Biochemist: What is the target, and what does the design start from?

Structural biologist: The target is the divalent-cation tolerance protein CutA from Hyphomicrobiales: MGTPMENADRPVLIYATFPTLEEAKRVGSTLVSQRLAACVNVFPGMISIYQWKGAQAEDNEVAMIIKTRAGLADAVMTETKKQHPHEVPALLVLPTEGGSDDYCAWIMSETKDGGV

The binder is a nanobody, numbered sequentially along its chain: EVQLVESGGGLVQPGGSLRLSCAASGFTSNIGATAWFRQAPGKEREGVSGITNIKGRTYYADSVKGRFTISSDNAKNTVYLQMNSLRPEDTAVYYCARSTFPRYAGIDEDYYEYWGKGTLVTVSS

Computed backbone of the complex, before any changes:
Amino acid sequence: MGTPMENADRPVLIYATFPTLEEAKRVGSTLVSQRLAACVNVFPGMISIYQWKGAQAEDNEVAMIIKTRAGLADAVMTETKKQHPHEVPALLVLPTEGGSDDYCAWIMSETKDGGV
Amino acid sequence: EVQLVESGGGLVQPGGSLRLSCAASGFTSNIGATAWFRQAPGKEREGVSGITNIKGRTYYADSVKGRFTISSDNAKNTVYLQMNSLRPEDTAVYYCARSTFPRYAGIDEDYYEYWGKGTLVTVSS
Repeated sequence: MGTPMENADRPVLIYATFPTLEEAKRVGSTLVSQRLAACVNVFPGMISIYQWKGAQAEDNEVAMIIKTRAGLADAVMTETKKQHPHEVPALLVLPTEGGSDDYCAWIMSETKDGGV
Repeated sequence: EVQLVESGGGLVQPGGSLRLSCAASGFTSNIGATAWFRQAPGKEREGVSGITNIKGRTYYADSVKGRFTISSDNAKNTVYLQMNSLRPEDTAVYYCARSTFPRYAGIDEDYYEYWGKGTLVTVSS
């Protein structure tokens, strides 16, 4: 029996951050060209706020939302990590509760069959 | 106890070469980056070159691109800075530094938390 997840091979989002727009665009272009993502949305001007050395730090970074199918999420994260300049990049899978039928179908048509 | 020990500094003529070494010990994780900084007399310390410890991504200040090469030997926990075509303006104390921040890659000293004592490089006739 396949896992219940095969009846839910459906769109997911992957949240990633990058230090520069150039790096985000480069990685995003690779994912789309390899049909690992249907598209990516790149958002410059993201402010990252965190604690570092006991003090609050603030950086100007870039966020990226990767639109893909659940069956490709691991492959997308592997390729993104490989291309990413950080040692441990921020990568989080965001499940979807649903979406418009036509848009979801478009995501499936523009990505490889994940086989899971 | 964590420790960074620089070596390889000295006096060299313009156009010459030196290789600096930074031996690291006492770190429990290799995550992060190692970088070289330098401080010339009367000037602020500046980033020279960095390398991410696991992935090996390299970074260079514009003033040294094409002349300096950073590399690592993970088996020896040592990072090298090969300095070629040296100029008098390269004269400085060179510091090895290490960051443990997993989402940083570059040569901004604010992200570097561990520092060696420095090694003097003098480029002069």

All structures and binding changes here are computed, and none has been checked by measurement.

Biochemist: How does it sit?

Structural biologist: All its CDRs meet the target loop around H86, E87 and V88. The binder's K55 hydrogen-bonds to the backbone there, and its P102 pairs backbone to backbone with E87 and V88. Its F101 rests on the target's strand residues Y50 and W52, while its R57 forms a salt bridge with the helix residue E23.

Biochemist: What do G32D and R103P do?

Structural biologist: The design is predicted to bind much more weakly, with no reliable pose. G32 in CDR1 and R103 in CDR3 originally make backbone hydrogen bonds to the target's E87 and H86. Aspartate might repel E87, and proline has no backbone NH to donate.

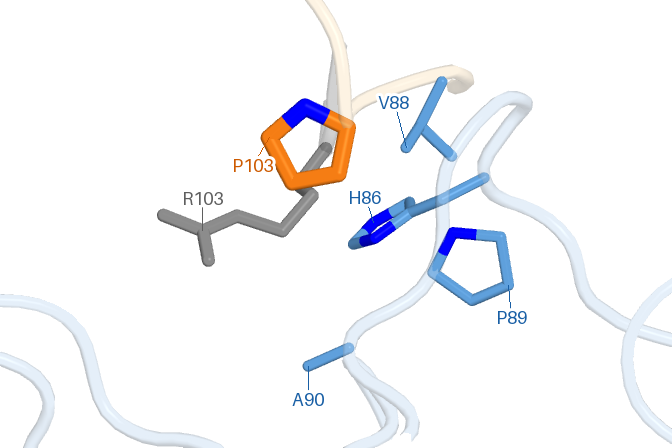
R103P near the target's H86 and V88, with the old side chain gray, the new one orange and target residues blue. The close-ups each come from a single predicted structure, whose polar contacts are dashed; the text follows the consensus of the predictions, so the two can differ.

Biochemist: And I31R with N53K?

Structural biologist: Computed binding goes down. I31 had lain against the target's V88, and N53 in CDR2 had grazed E87. Arginine may suit a nonpolar neighbor poorly, but the new placement is uncertain.

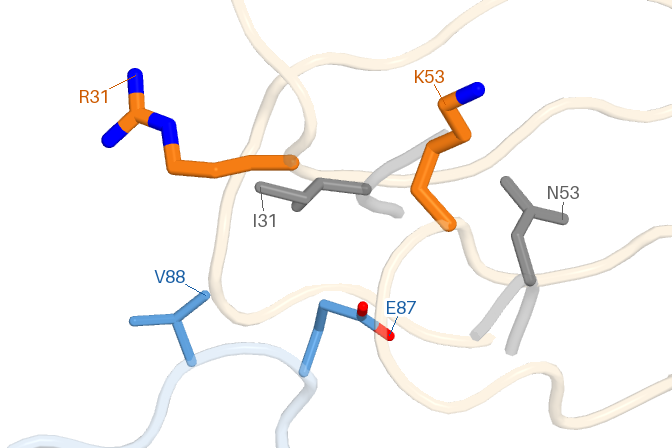
I31R and N53K with the target's E87 and V88.

Biochemist: What about K55H and Y111V?

Structural biologist: That design comes out behind in the prediction and has no dependable pose. Histidine probably cannot match lysine's reach to the target backbone at K81, H84 and H86. Valine lacks the hydroxyl that CDR3's Y111 offers the target's Y50 and D59.

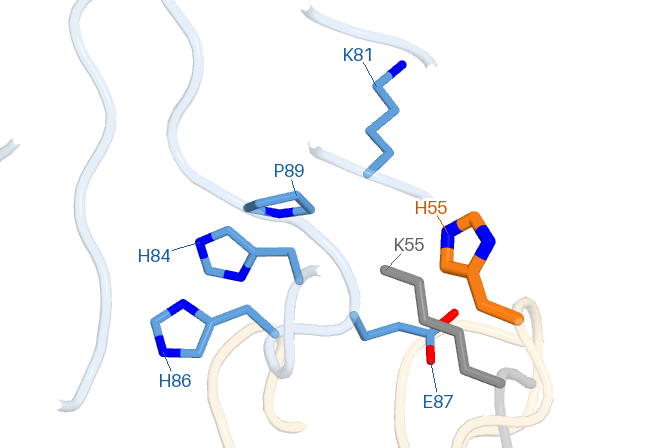
K55H beside the target's K81, H84 and H86.

Biochemist: How do T52E and Y104H fare?

Structural biologist: They are predicted to bind more weakly, in an unresolved orientation. The binder's T52 sits against the target's E87, so glutamate could put like charges together. Y104 had only brushed H86.

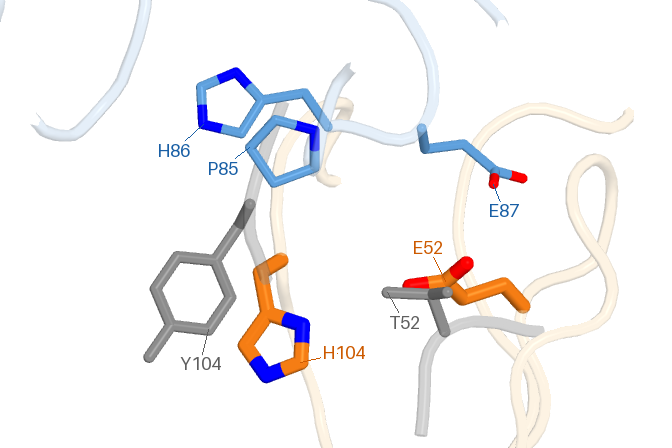
T52E and Y104H near the target's H86 and E87.

Biochemist: And P102S with Y111W?

Structural biologist: Computed binding falls, and the pose is unclear. Serine offers the target's V88 less nonpolar surface than proline, while tryptophan gives up the hydroxyl that reached Y50 and D59. Either could matter.

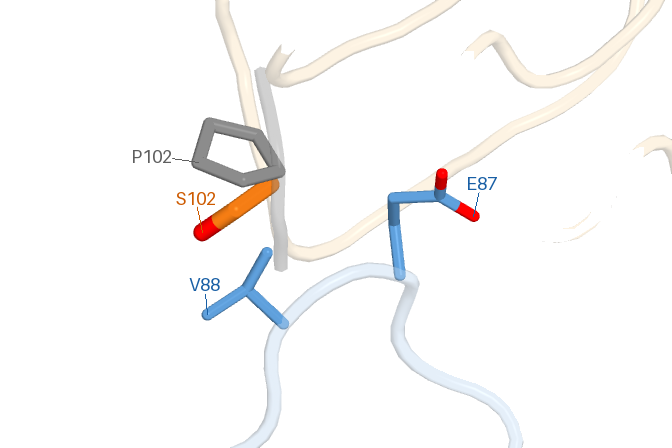
P102S beside the target's E87 and V88.

Biochemist: What happens with G32R, F101H and A105Y?

Structural biologist: This is predicted to bind more tightly and becomes the best design so far. R32 lies against the oppositely charged E87, replacing glycine's backbone bond. H101 keeps the ring contact with Y50 and W52 and adds a hydrogen bond to Y50. Y105 covers the target's P19 and P85, whereas alanine hardly reached the surface. The binder's I31 leaves V88. Any of the three mutations could explain the gain.

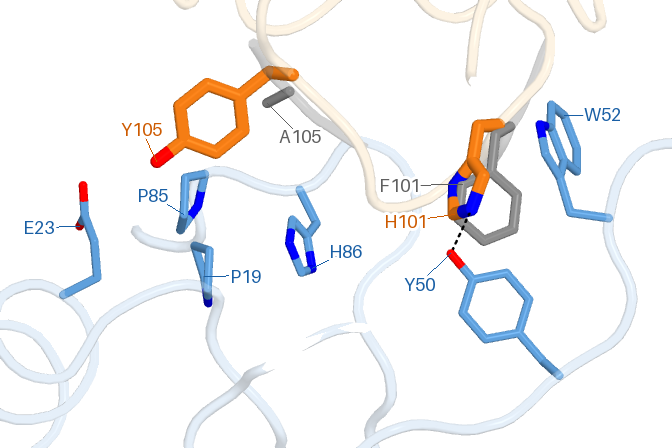
F101H and A105Y with the target's P19, Y50, W52 and P85.

Biochemist: Building on that, what about K55M and P102K?

Structural biologist: The pair comes out far behind in the prediction, without a credible pose. Methionine lacks the amine that bonds to the target backbone, and lysine at 102 brings charge beside nonpolar V88.

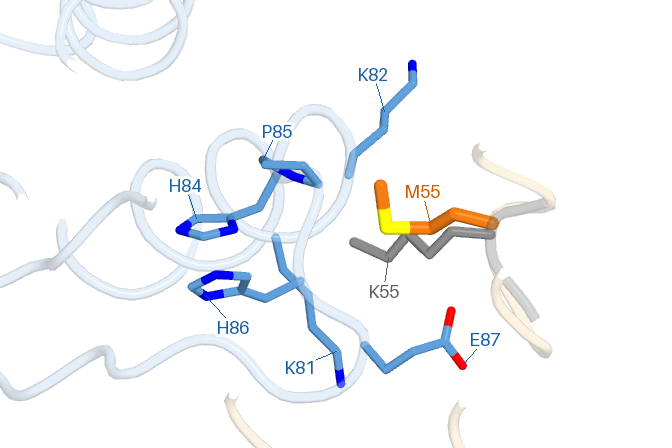
K55M laid onto the earlier design's pose, near the target's K81, H84 and H86.

Biochemist: And I54N with T100M?

Structural biologist: Computed binding is about the same, so neither is kept. N54 in CDR2 adds a side-chain hydrogen bond to the target's E87, but K55 loses its bond to H86, perhaps offsetting it. Methionine at 100, like threonine, only skims W52.

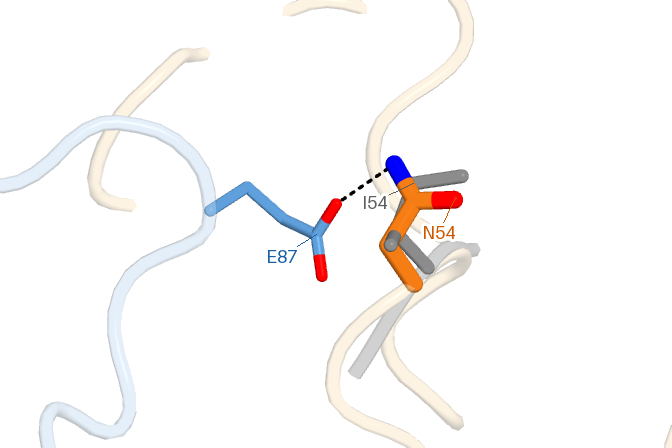
I54N beside the target's E87.

Biochemist: What if I54N comes with N53T?

Structural biologist: That comes out ahead in the prediction and is now the best design so far. N54 again bonds to E87 through its side chain, where isoleucine offered nonpolar contact. K55's bond to H86 and Y105's contact with P19 lapse. Position 53 remains marginal, so contacts don't explain why this pairing does better.

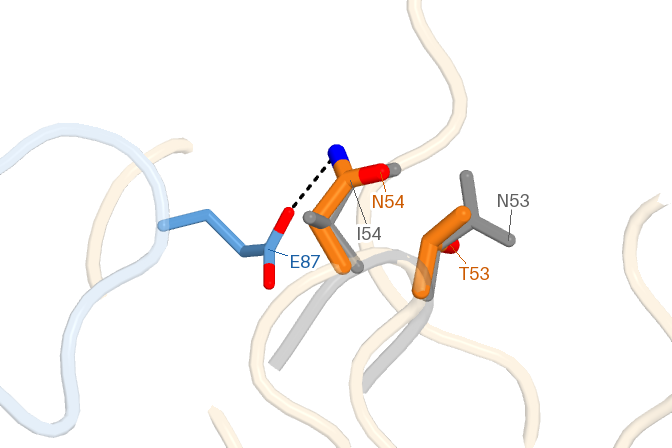
I54N and N53T near the target's E87.

Biochemist: How about P102K, R103Y and E113V?

Structural biologist: Computed binding drops sharply, and no clear pose emerges. R103 by now forms a salt bridge with the target's E61, which tyrosine cannot replace. Lysine again takes proline's place by V88, and valine shortens a side chain that lay along W52 and K53.

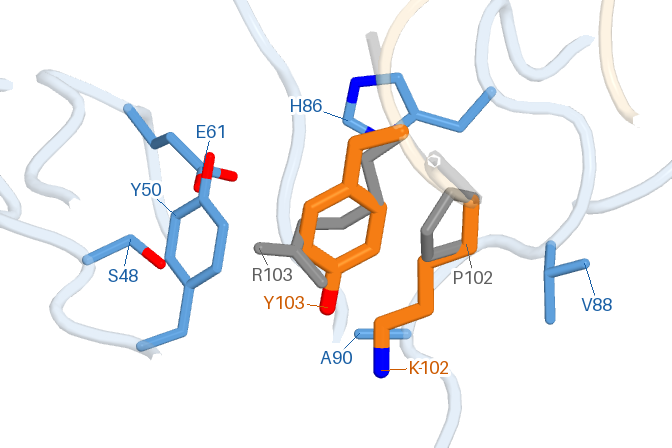
R103Y and P102K among the target's E61, H86 and V88.

Biochemist: And T53V with P102L?

Structural biologist: Predicted binding is essentially unchanged, and neither is carried forward. L102 preserves the backbone pairing and the contact with V88, suggesting that another nonpolar residue can serve. V53 stays peripheral, while the binder's R103 gains bonds to S48 and D59.

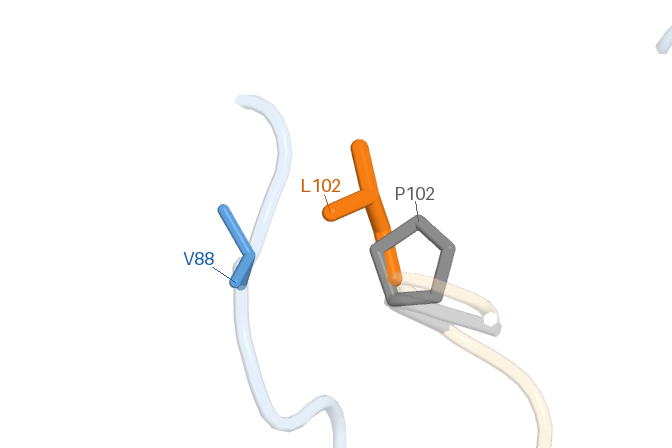
P102L against the target's V88.

Biochemist: What do N54H and T100I give?

Structural biologist: The design is predicted to bind more weakly. H54 keeps the hydrogen bonds to the target's E87 and also presses against it, and I100 now packs against W52. These added contacts don't account for the decline.

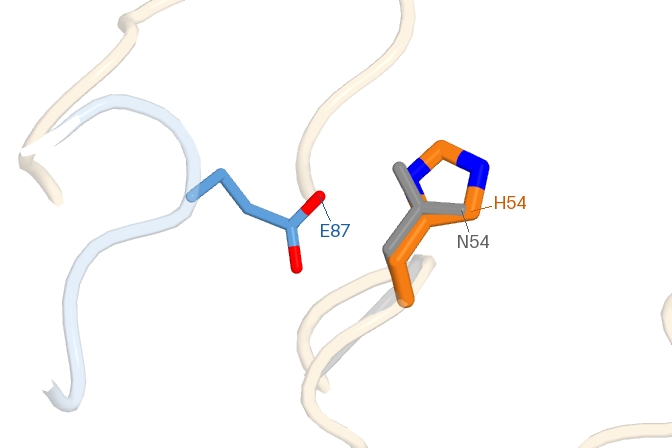
N54H beside the target's E87.

Biochemist: And reverting with N54I and H101F?

Structural biologist: That falls far behind in the prediction. The side-chain hydrogen bonds from these positions to the target's E87 and Y50 disappear. The binder's T52, K55 and R103 gain other bonds, apparently without compensating. This suggests that polar groups matter at one or both sites.

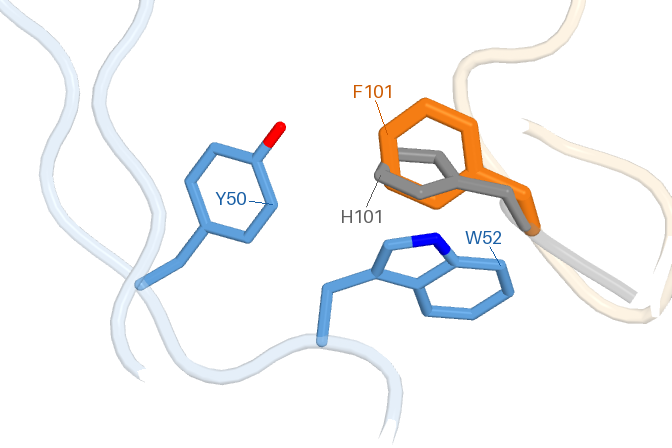
H101F against the target's Y50 and W52.

Biochemist: What about Y104I and D110S in CDR3?

Structural biologist: Computed binding goes up, making this the best design so far. I104 just brushes the target's P85 and H86, where tyrosine had no lasting contact. S110 keeps a backbone bond to W52 but loses the one to K53. The benefit may be indirect: K55 settles against H84 and regains its H86 bond, and Y105 returns to P19.

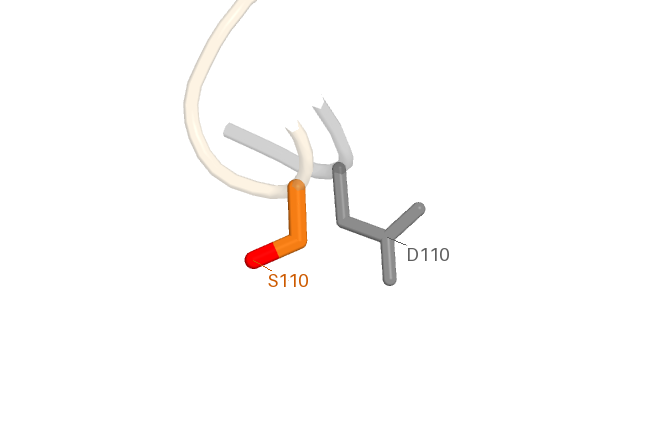
D110S, with no target residue close enough to draw.

Biochemist: And T53V, P102E and Y105P?

Structural biologist: They are predicted to bind much more weakly, with no trustworthy pose. Glutamate at 102 brings negative charge near the target's E87. Proline cannot replace Y105, which now spans P19, T20, E23 and P85 and hydrogen-bonds to E23. T53V appeared earlier without a net loss, so it is the least likely cause.

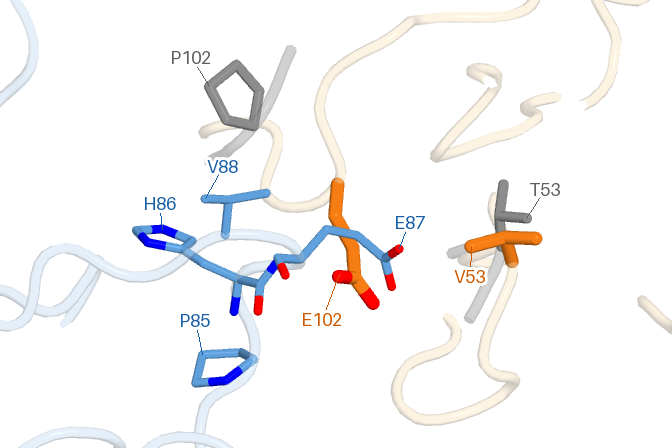
P102E and T53V laid onto the earlier design's pose, near the target's E87 and V88.

Biochemist: How do T52V and R57Y do?

Structural biologist: Computed binding goes down steeply. Y57 in CDR2 still touches the target's P85, but trades the E23 salt bridge for a hydrogen bond and packing, and V52 draws away from E87. Y105 loses its E23 bond and K55 its H86 bond, so the disturbance seems to spread.

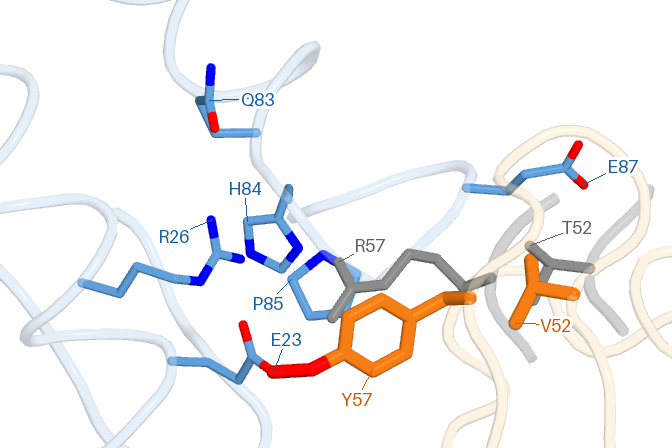
R57Y and T52V near the target's E23, P85 and E87.

Biochemist: And R57S with Y105Q?

Structural biologist: This comes out far behind in the prediction. S57 scarcely reaches the target's P85, and Q105 keeps P19 and P85 but loses T20. Neither engages E23, and K55 again loosens. Arginine's salt bridge seems worth its closeness to the target's positive R26, though position 57 never changes alone.

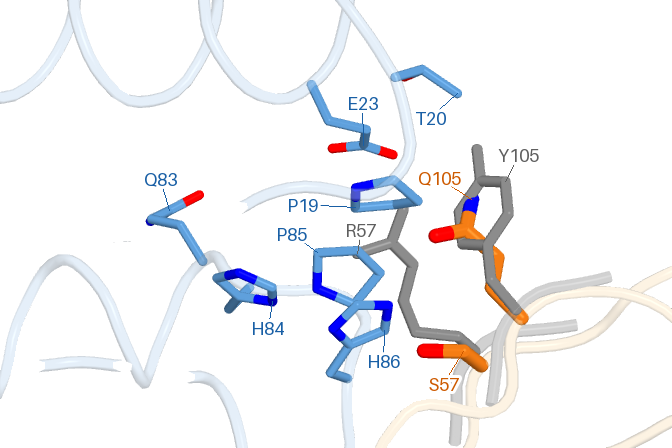
Y105Q and R57S near the target's P19, E23 and P85.

Biochemist: Which design is best overall?

Structural biologist: The one carrying G32R, N53T, I54N, F101H, Y104I, A105Y and D110S. It is predicted to bind much more tightly than the start, with moderate confidence in its interface.

Its sequence is: EVQLVESGGGLVQPGGSLRLSCAASGFTSNIRATAWFRQAPGKEREGVSGITTNKGRTYYADSVKGRFTISSDNAKNTVYLQMNSLRPEDTAVYYCARSTHPRIYGIDESYYEYWGKGTLVTVSS

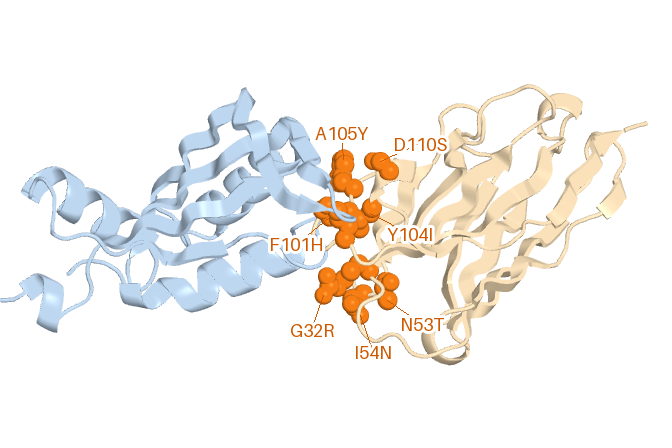
The final complex, with the target pale blue, the binder pale orange and side chains that differ from the start as orange spheres.

Biochemist: So what does this target want from a binder?

Structural biologist: The predictions favor a firm hold on the loop from H84 to V88: lysine at binder position 55 for its backbone, proline or leucine at 102 against V88, and R32, T52 and N54 around E87. On one flank they favor R57 and Y105 engaging E23 and P85. On the other they favor a hydrogen-bonding ring at 101 against Y50 and W52, with R103 reaching E61 and Y111 reaching D59.

They disfavor acidic residues near E87, polar or charged residues at 102, and stripping the charge from 55, 57 or 103. Because the mutations come in groups, each preference is an inference, and extra contacts alone do not ensure tighter predicted binding.